# Reviewing an antibody Fv against a bacterial YCII-related domain

The surface this antibody covers is a mix of helix, strand and loop on a YCII-related domain-containing protein from bacteria. It has several exposed prolines, small polar residues and a few acidic side chains.

Target sequence: MYFLVLLQLLPDAPADVPAHEPFIDSLIERHLVLLGGGFGSEPVDGVIGGYLLHVTDQAQAEAIVATDPYLTSGACTATITHWDLVGIDREAIDHDFD

Starting Fv: VH: EVQLVESGGGLVKPGGSLKLSCTASGFTVRSNLMSWVRQTPEKRLEWVAFIIALSSITYYPDTVKGRFTISRDNAENTLYLQMSSLKSEDTAIYYCARNLISSRAYWGLGTTLTVSS VL: DIQMTQSPSSLSASLGGRVTITCKASQDVYNLLAWYQHKPGKGPRLLIHYASTLQPGIPSRFSGSGSGRDYSFSISNLEPEDVATYYCLQAFGGYSFGAGTKLELK

Folding the sequences together gives this model.
Amino acid sequence: MYFLVLLQLLPDAPADVPAHEPFIDSLIERHLVLLGGGFGSEPVDGVIGGYLLHVTDQAQAEAIVATDPYLTSGACTATITHWDLVGIDREAIDHDFD
Amino acid sequence: EVQLVESGGGLVKPGGSLKLSCTASGFTVRSNLMSWVRQTPEKRLEWVAFIIALSSITYYPDTVKGRFTISRDNAENTLYLQMSSLKSEDTAIYYCARNLISSRAYWGLGTTLTVSS
Amino acid sequence: DIQMTQSPSSLSASLGGRVTITCKASQDVYNLLAWYQHKPGKGPRLLIHYASTLQPGIPSRFSGSGSGRDYSFSISNLEPEDVATYYCLQAFGGYSFGAGTKLELK
């Protein structure tokens, strides 16, 4: 199953938010994430980015998200939305725009 | 000023249930990561539950999963820990806390649960 | 689960002295590590967050250092109010506390 995780920065977020890349790298290593990233534009309602999980069910998605350092630090909250994945283009990842 | 006041501790027999409360002031429980942490008689600190700000996402260690439920009442600005199927090893002082690892960390004074025959 | 091995389990030291407490994590915790002081009848008090950053209002005689798996906490110029139990906490993968170090004065 696929779950879209969006990270929303809290108004009282600590100034010293932890590095996020090691957490995402651990998900990649376990093949639990399809993609992740930060938004390059002004956030809508404080949403700064997210990731797309590939897991067995909602409970597994929640358990993974609950260990995210952005959440355990108190910097962010998250939403988890089941996403019925209807298509993927693996070749687009390597597409070079000249 | 920030305050956290736990209540509802007491003496319970094994297999019993108890609900702890934690009333917050000076901030909103809804907008903060909130946790329950316990200190055992052996003076170990053990995290037992948290609930994510602005969300229904909760998390538990395996030792209490399925037996403990963290929740909040945003209108009363109160955090709860519902405990069931209690065991003697659940005997501890239970603390309510806001953020455990950041500069915003704050803890209550705790409430004592004793699980004994 | 990330396990924290805290050493020593107890310390005895003189006023004005210096003590050091260590925590070793079972894996890298990327400096998402805190040091707590706990006295009976009070809530735990955060002293240091993110391995080395002092909380506001904490005296500079408290310090933290380390990276990766290996972290240290020191108190210099010991005072009577420093009698307490000290704990490390990691928050990189869930939450895990060290077993604690009881500090007493000679």
């Amino acid at each position: 199953m696929y779950f879209l995780v969006l990270l929303q920065l809290l108004p009282d977020a600590p100034a010293d938010v932890p590095a996020h890349e090691p957490f995402i790298d651990s998900l990649i290593e376990r093949h639990l994430v399809l993609l992740g990233g930060g938004f390059g534009s002004e956030p809508v309602d404080g949403v700064i980015g997210g990731y797309l999980l590939h897991v067995t069910d909602q409970a597994q998605a929640e358990a993974i998200v609950a260990t995210d350092p952005y959440l355990t630090s108190g910097a962010c909250t998250a939403t988890i939305t089941h996403w019925d994945l209807v298509g993927i283009d693996r070749e687009a990842i390597d597409h070079d725009f000249d | 000023e920030v305050q956290l006041v736990e209540s509802g501790g007491g003496l319970v027999k094994p297999g019993g249930s108890l609900k702890l409360s934690c009333t917050a002031s000076g901030f909103t429980v809804r907008s903060n990561l909130m946790s329950w942490v316990r200190q055992t008689p052996e003076k170990r600190l053990e995290w037992v539950a948290f609930i994510i700000a602005l969300s229904s996402i909760t998390y538990y260690p395996d030792t209490v999963k399925g037996r403990f439920t963290i929740s909040r009442d945003n209108a009363e600005n109160t955090l709860y820990l519902q405990m069931s199927s209690l065991k003697s090893e659940d005997t501890a002082i239970y603390y309510c806390a806001r953020n455990l690892i950041s500069s915003r960390a704050y803890w209550g004074l705790g409430t004592t649960l004793t699980v004994s025959s | 689960d990330i396990q924290m091995t805290q050493s020593p389990s107890s310390l005895s030291a003189s006023l004005g002295g210096r003590v050091t407490i260590t925590c070793k994590a079972s894996q890298d915790v990327y400096n998402l590590l805190a040091w707590y002081q706990h006295k009976p009848g009070k809530g735990p008090r955060l002293l240091i967050h993110y391995a080395s950053t002092l909380q506001p209002g904490i005296p500079s005689r408290f310090s933290g250092s380390g990276s990766g798996r290996d972290y240290s906490f020191s108190i210099s110029n010991l005072e009577p109010e420093d009698v307490a139990t000290y704990y490390c906490l990691q928050a990189f993968g869930g939450y895990s506390f060290g077993a604690g170090t009881k500090l007493e004065l000679k």

Numbering runs sequentially along each chain shown, without a standard antibody scheme. All structures here are models, so every effect on binding is a prediction rather than a measurement.

In the starting design, heavy-chain CDR-H2 lies across target L10, A63, A66, T67, L71, T77 and I80, while heavy-chain R104 forms a salt bridge with target D12. The light chain covers target P22, F23, P69 and T72. Each variant is made from the baseline, the best design so far, and compared with it.

## Light-chain Y95K

Light-chain Y95, in CDR-L3, rests against target T72 and hydrogen-bonds to its backbone. With lysine in its place, predicted affinity is far lower, and the change is dropped.

The variant has no reliably modelled binding pose, so its contacts cannot be read. A flexible, charged lysine probably cannot replace a ring that both covers the threonine and holds a hydroxyl in position.

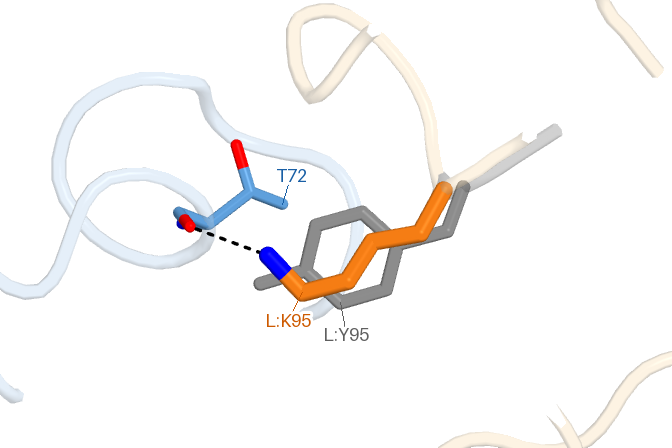
Light-chain Y95K beside target T72, with the old side chain in gray, the new one in orange and target residues in blue. Throughout, dashed lines are the polar contacts of just the one model drawn; the text counts only contacts that most of the models share.

## Heavy-chain S31Y

In CDR-H1, heavy-chain S31 only grazes target L10. Changing it to tyrosine leaves computed binding about the same, and the baseline keeps serine.

The tyrosine makes the same marginal contact, suggesting that this position offers a larger side chain little to grip.

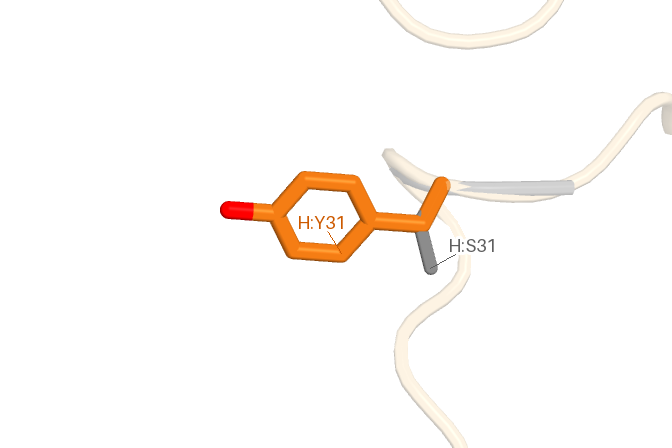
Heavy-chain S31Y, with no target residue near enough to be drawn.

## Light-chain L32Y

Light-chain L32, in CDR-L1, sits against target P69. The tyrosine variant is a better predicted binder and becomes the baseline.

Y32 keeps that contact, reaches target V17 and P18, and hydrogen-bonds to the backbone of P18 and A19. Light-chain Y50 also settles against target V17 and P18, and heavy-chain I57 meets target A66. Aromatic rings pair well with prolines, and tyrosine probably helps by bridging the target's loop and helix while its hydroxyl engages exposed backbone.

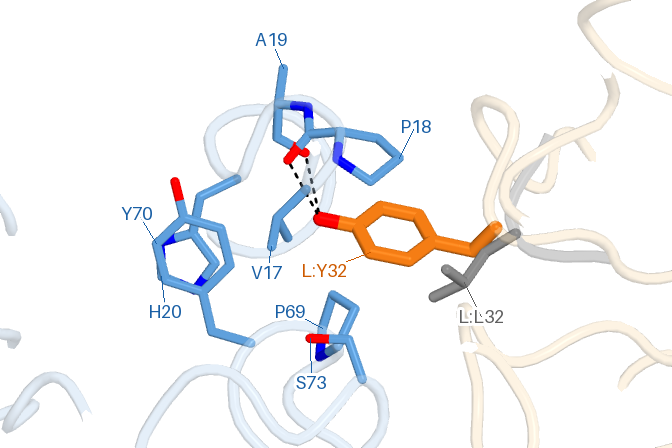
Light-chain L32Y among target V17, P18, A19, H20, P69, Y70 and S73.

## Heavy-chain I101H with light-chain H49Y and Y50M

Heavy-chain I101, in CDR-H3, contacts target S73. Light-chain H49, a framework residue, hydrogen-bonds to target D16, and light-chain Y50, in CDR-L2, covers target D16, V17, P18 and S73. When all three change, the modelled interaction gets much weaker, so none is kept.

H101 merely brushes target T72 and S73, Y49 loses the bond to D16, and M50 retains only P18. Light-chain Y32 gains target S73 but loses its bond to A19. A looser hold on the target loop is a plausible cause, though no single change can be blamed.

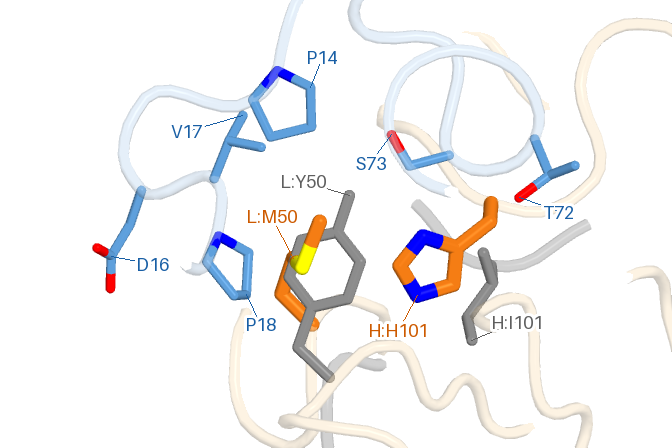
Light-chain Y50M and heavy-chain I101H with target P14, D16, V17, P18, T72 and S73.

## Heavy-chain A53P

Heavy-chain A53, in CDR-H2, touches target L10 and makes a backbone hydrogen bond to target T77. Predicted affinity is essentially unchanged with proline, and the baseline stays as it is.

P53 preserves both interactions and also leans on T77. Meanwhile, heavy-chain L54 loses target L10 and heavy-chain I57 loses target A66, so gains and losses may cancel.

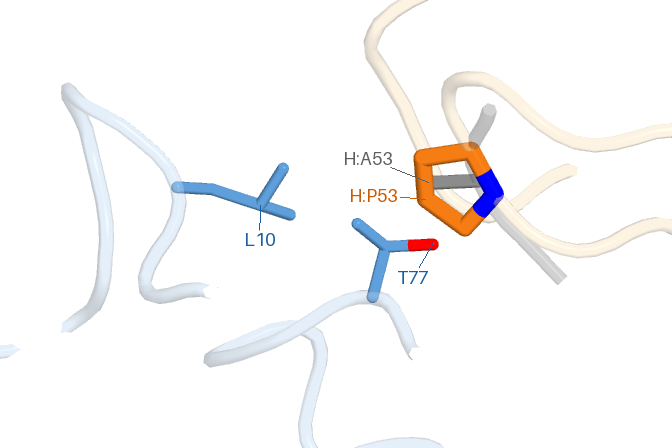
Heavy-chain A53P next to target L10 and T77.

## Heavy-chain L33K and L54S with light-chain Y30E

Heavy-chain L33 lies against target T72, heavy-chain L54 against target L10 and T77, and light-chain Y30 against target P22. Computed binding goes down sharply with these three changes, and they are discarded.

The model cannot place this variant on the target with confidence. Putting charged or small polar side chains at three packing positions probably removes too much nonpolar contact, but their separate effects are unknown.

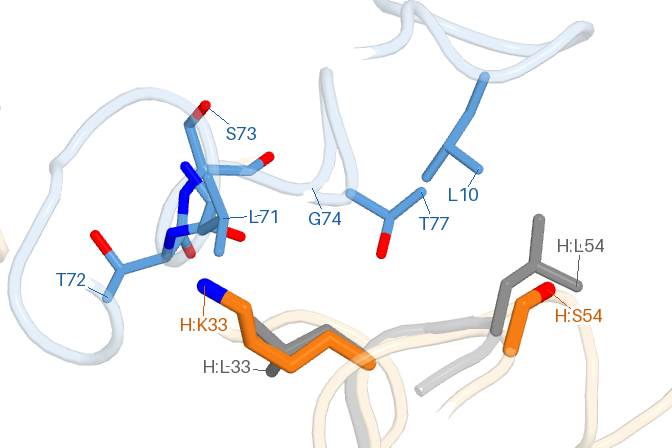
Heavy-chain L33K and L54S, laid onto the earlier design's pose, near target L10, L71, T72, S73, G74 and T77.

## Heavy-chain I52L and L54G with light-chain Y32L

In CDR-H2, heavy-chain I52 contacts target L71 and T77, and L54 contacts target L10 and T77. Light-chain Y32 spans target V17, P18 and P69 and bonds to the loop backbone. The combined variant is a far poorer predicted binder and is set aside.

L52 keeps only target L71, G54 has no lasting contact, and L32 retreats to target P69. Since tyrosine outperforms leucine at light-chain 32 as a single change, that reversal probably explains part of the loss. The thinner CDR-H2 packing may add to it.

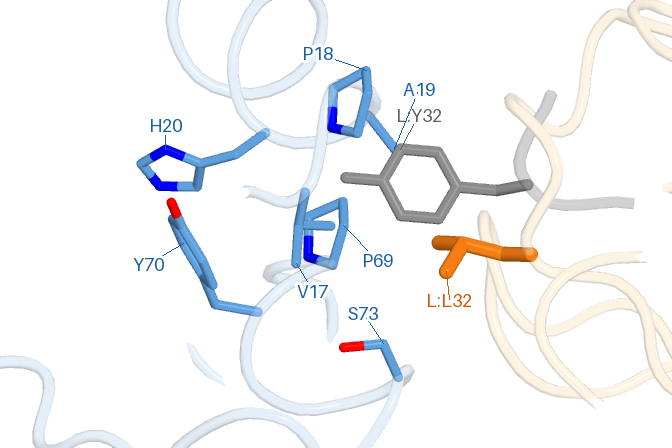
Light-chain Y32L with target V17, P18, A19, H20, P69, Y70 and S73.

## Heavy-chain A53P, I101M and S103P

Heavy-chain A53 meets target L10 and T77, and heavy-chain I101 meets target S73, while heavy-chain S103, in CDR-H3, has no consistent partner. Together these changes make the modelled interaction stronger, and all three enter the baseline.

P103 now rests against target P14, P53 adds packing against T77, and M101 only skims T72 and S73. Light-chain Y32 gains target S73, and light-chain Y50 bonds to that residue's backbone, although heavy-chain L33 and L54 lose some contact. A53P is neutral alone, which points toward the CDR-H3 pair. Proline may stiffen that loop while adding nonpolar surface, but neither change is tested separately.

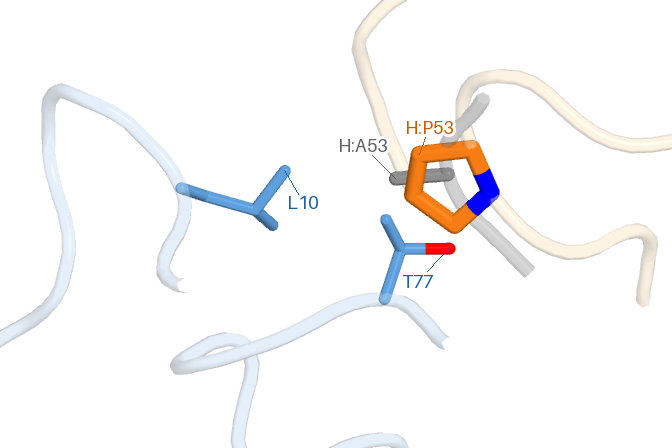
Heavy-chain A53P beside target L10 and T77.

## Light-chain Y32H

Light-chain Y32 now touches target P18, P69 and S73 and hydrogen-bonds to the backbone of P18 and A19. Histidine gives lower predicted affinity, so tyrosine stays.

H32 still contacts both prolines but loses S73 and the backbone bonds. Light-chain N31 slips off target P18, and light-chain Y50 loses its bond to S73. A ring alone seems insufficient here: tyrosine's reach and hydroxyl probably matter too.

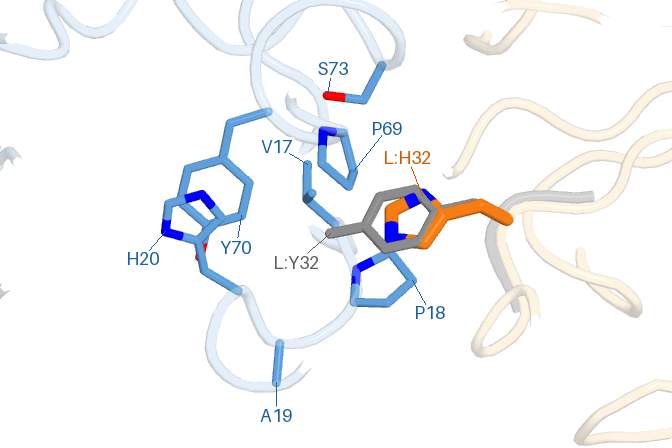
Light-chain Y32H amid target V17, P18, A19, H20, P69, Y70 and S73.

## Heavy-chain P53A and P103D with light-chain Y32L

Heavy-chain P53 contacts target L10 and T77, heavy-chain P103 contacts target P14, and light-chain Y32 links the backbone of target P18 and A19 with P69 and S73. Computed binding goes down in this variant, and the baseline holds.

A53 retains its backbone bond to target T77. D103 bonds to the backbone of target A15 but brings a negative charge close to target D16. L32 touches the two prolines without hydrogen-bonding. Charge repulsion and the missing tyrosine are both plausible costs, which the contacts regained by heavy-chain L33 and L54 apparently do not offset.

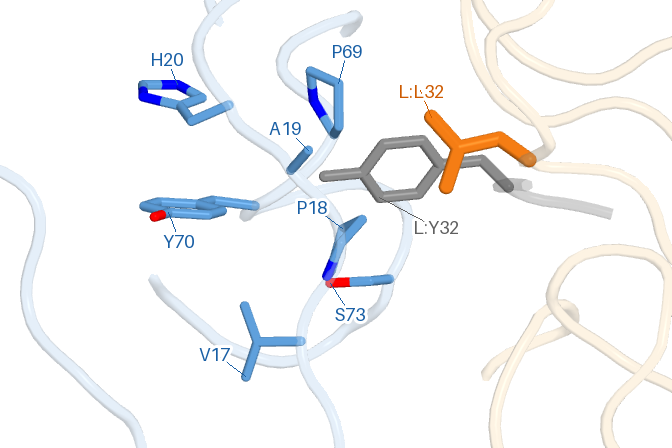
Light-chain Y32L near target V17, P18, A19, H20, P69, Y70 and S73.

## Heavy-chain L33I and L54H with light-chain Y50L

Heavy-chain L33 is in faint contact with target L71 and T72, as is heavy-chain L54 with target Q8, L10 and T77. Light-chain Y50 covers target P14, D16, V17, P18 and S73 and bonds to the S73 backbone. With all three replaced, predicted affinity is much lower, and the variant is not carried forward.

I33 settles against target L71, H54 finds no stable partner, and L50 keeps only V17 and P18. Light-chain Y32 again loses its bond to target A19. Losing the broad ring at light-chain 50 is the likeliest cause, though this variant does not isolate it.

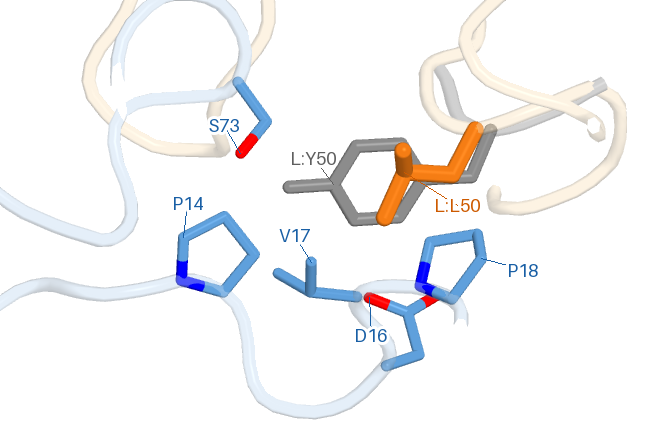
Light-chain Y50L against target P14, D16, V17, P18 and S73.

## Heavy-chain S102F

Heavy-chain S102, in CDR-H3, lightly touches target P14 and S73. Phenylalanine makes the design a poorer predicted binder, so serine remains.

F102 makes fuller contact with P14, which does not explain the decline. Its bulk may strain the loop.

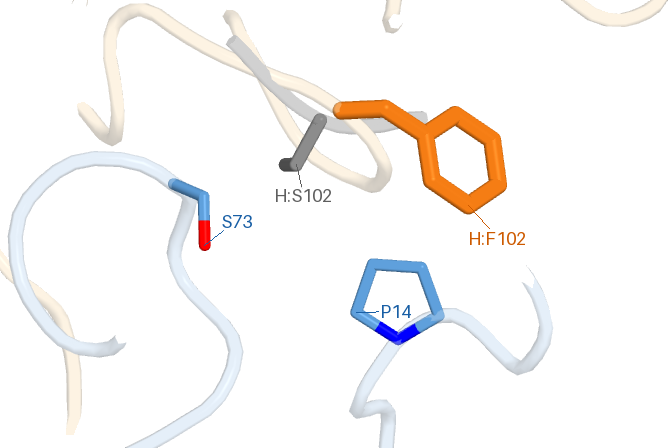
Heavy-chain S102F with target P14 and S73.

## Light-chain Y30M

In CDR-L1, light-chain Y30 lies against target P22. The modelled interaction gets weaker with methionine, and the change is left out.

M30 still touches P22, while heavy-chain M101 gains target S73 and light-chain Y32 gains target V17. The contacts therefore do not account for the loss, but a flat ring may fit the proline better than a flexible chain does.

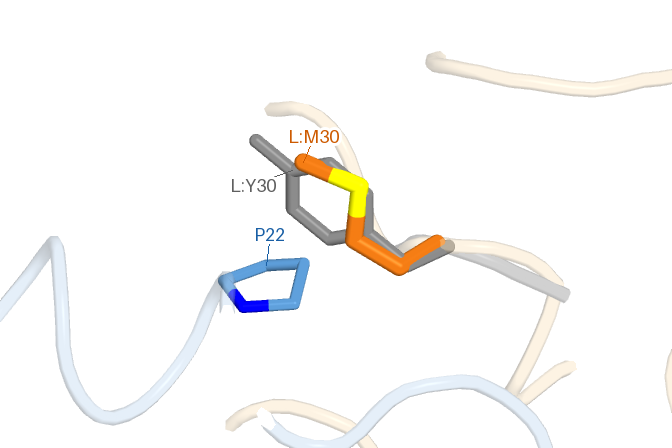
Light-chain Y30M beside target P22.

## Heavy-chain L54N

Heavy-chain L54 sits at the fringe of target Q8, L10 and T77. Asparagine leaves predicted affinity about level, and the baseline retains leucine.

N54 makes no persistent contact, so the leucine appears to contribute little in this baseline. That also cautions against blaming position 54 for the losses in the combined variants.

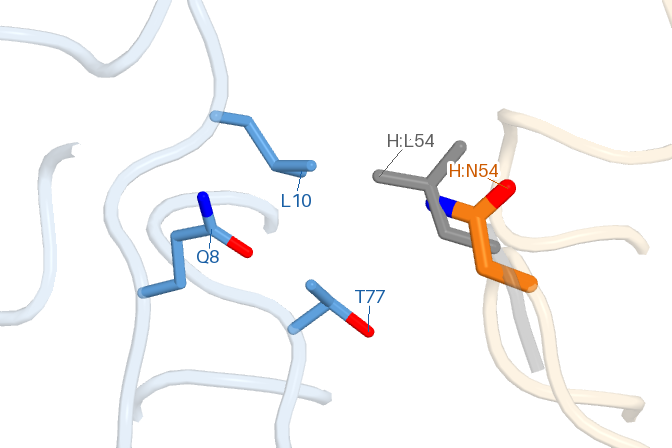
Heavy-chain L54N near target Q8, L10 and T77.

## Light-chain Y50F

Light-chain Y50 spreads over target P14, D16, V17, P18 and S73, with a hydrogen bond to the S73 backbone. Computed binding goes up with phenylalanine, and this variant becomes the baseline.

F50 covers the same residues without that bond. Heavy-chain M101 gains target S73 and light-chain Y32 gains target V17, but both also do so in the Y30M variant, so these gains alone cannot explain the result. The ring seems to be what matters, and the hydroxyl may cost more to bury than its bond returns.

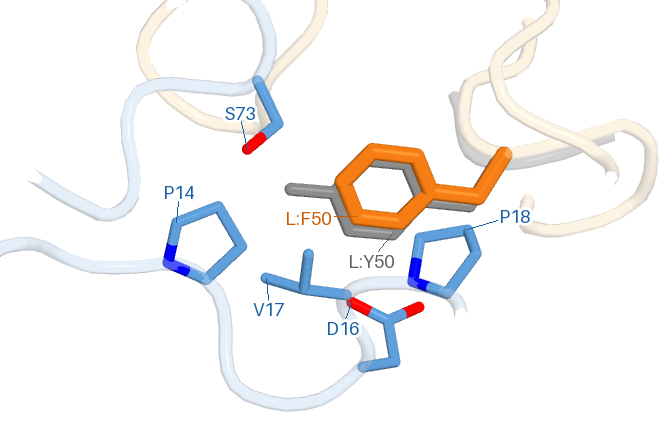
Light-chain Y50F over target P14, D16, V17, P18 and S73.

## The resulting design

The best design overall carries heavy-chain A53P, I101M and S103P with light-chain L32Y and Y50F. Its predicted affinity is far higher than the starting design's, and its interface is modelled with confidence.

Final Fv: VH: EVQLVESGGGLVKPGGSLKLSCTASGFTVRSNLMSWVRQTPEKRLEWVAFIIPLSSITYYPDTVKGRFTISRDNAENTLYLQMSSLKSEDTAIYYCARNLMSPRAYWGLGTTLTVSS VL: DIQMTQSPSSLSASLGGRVTITCKASQDVYNYLAWYQHKPGKGPRLLIHFASTLQPGIPSRFSGSGSGRDYSFSISNLEPEDVATYYCLQAFGGYSFGAGTKLELK

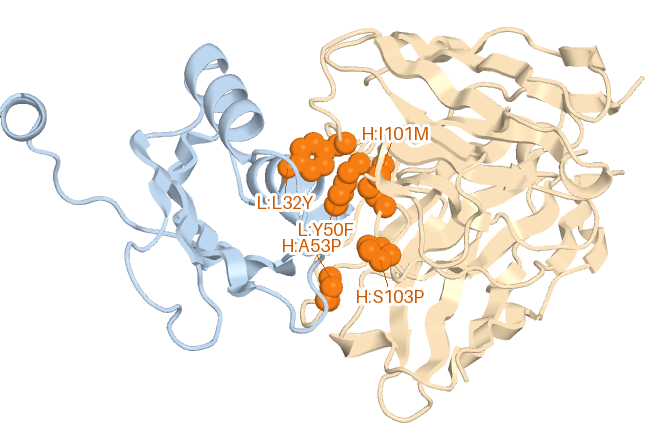
The whole final complex, with the target in pale blue, the binder in pale orange and side chains that differ from the start as orange spheres.

## What this target wants from a binder

The predictions favor light-chain aromatics over the target's prolines and around its T72 and S73. Light-chain 32 is best as tyrosine, bridging target P18 and P69 and bonding to the loop backbone. Light-chain 50 is best as phenylalanine, covering the target loop from P14 to P18. The models also favor keeping light-chain Y95 on target T72 and Y30 on target P22. Light-chain F92, against target P22, F23 and P69, fits this pattern but is untested.

On the heavy chain, the favored design has a nonpolar CDR-H2 face and a backbone bond from position 53 to target T77. M101 and P103 are supported only as part of a set. Heavy-chain F50, I57, Y59 and the R104 salt bridge to target D12 persist but are never varied. Heavy-chain 31, 53 and 54 each tolerate the single change tried.

The predictions disfavor replacing the light-chain rings with aliphatic or charged side chains and adding bulk at heavy-chain 102. With less certainty, they also disfavor an acidic residue near target D16.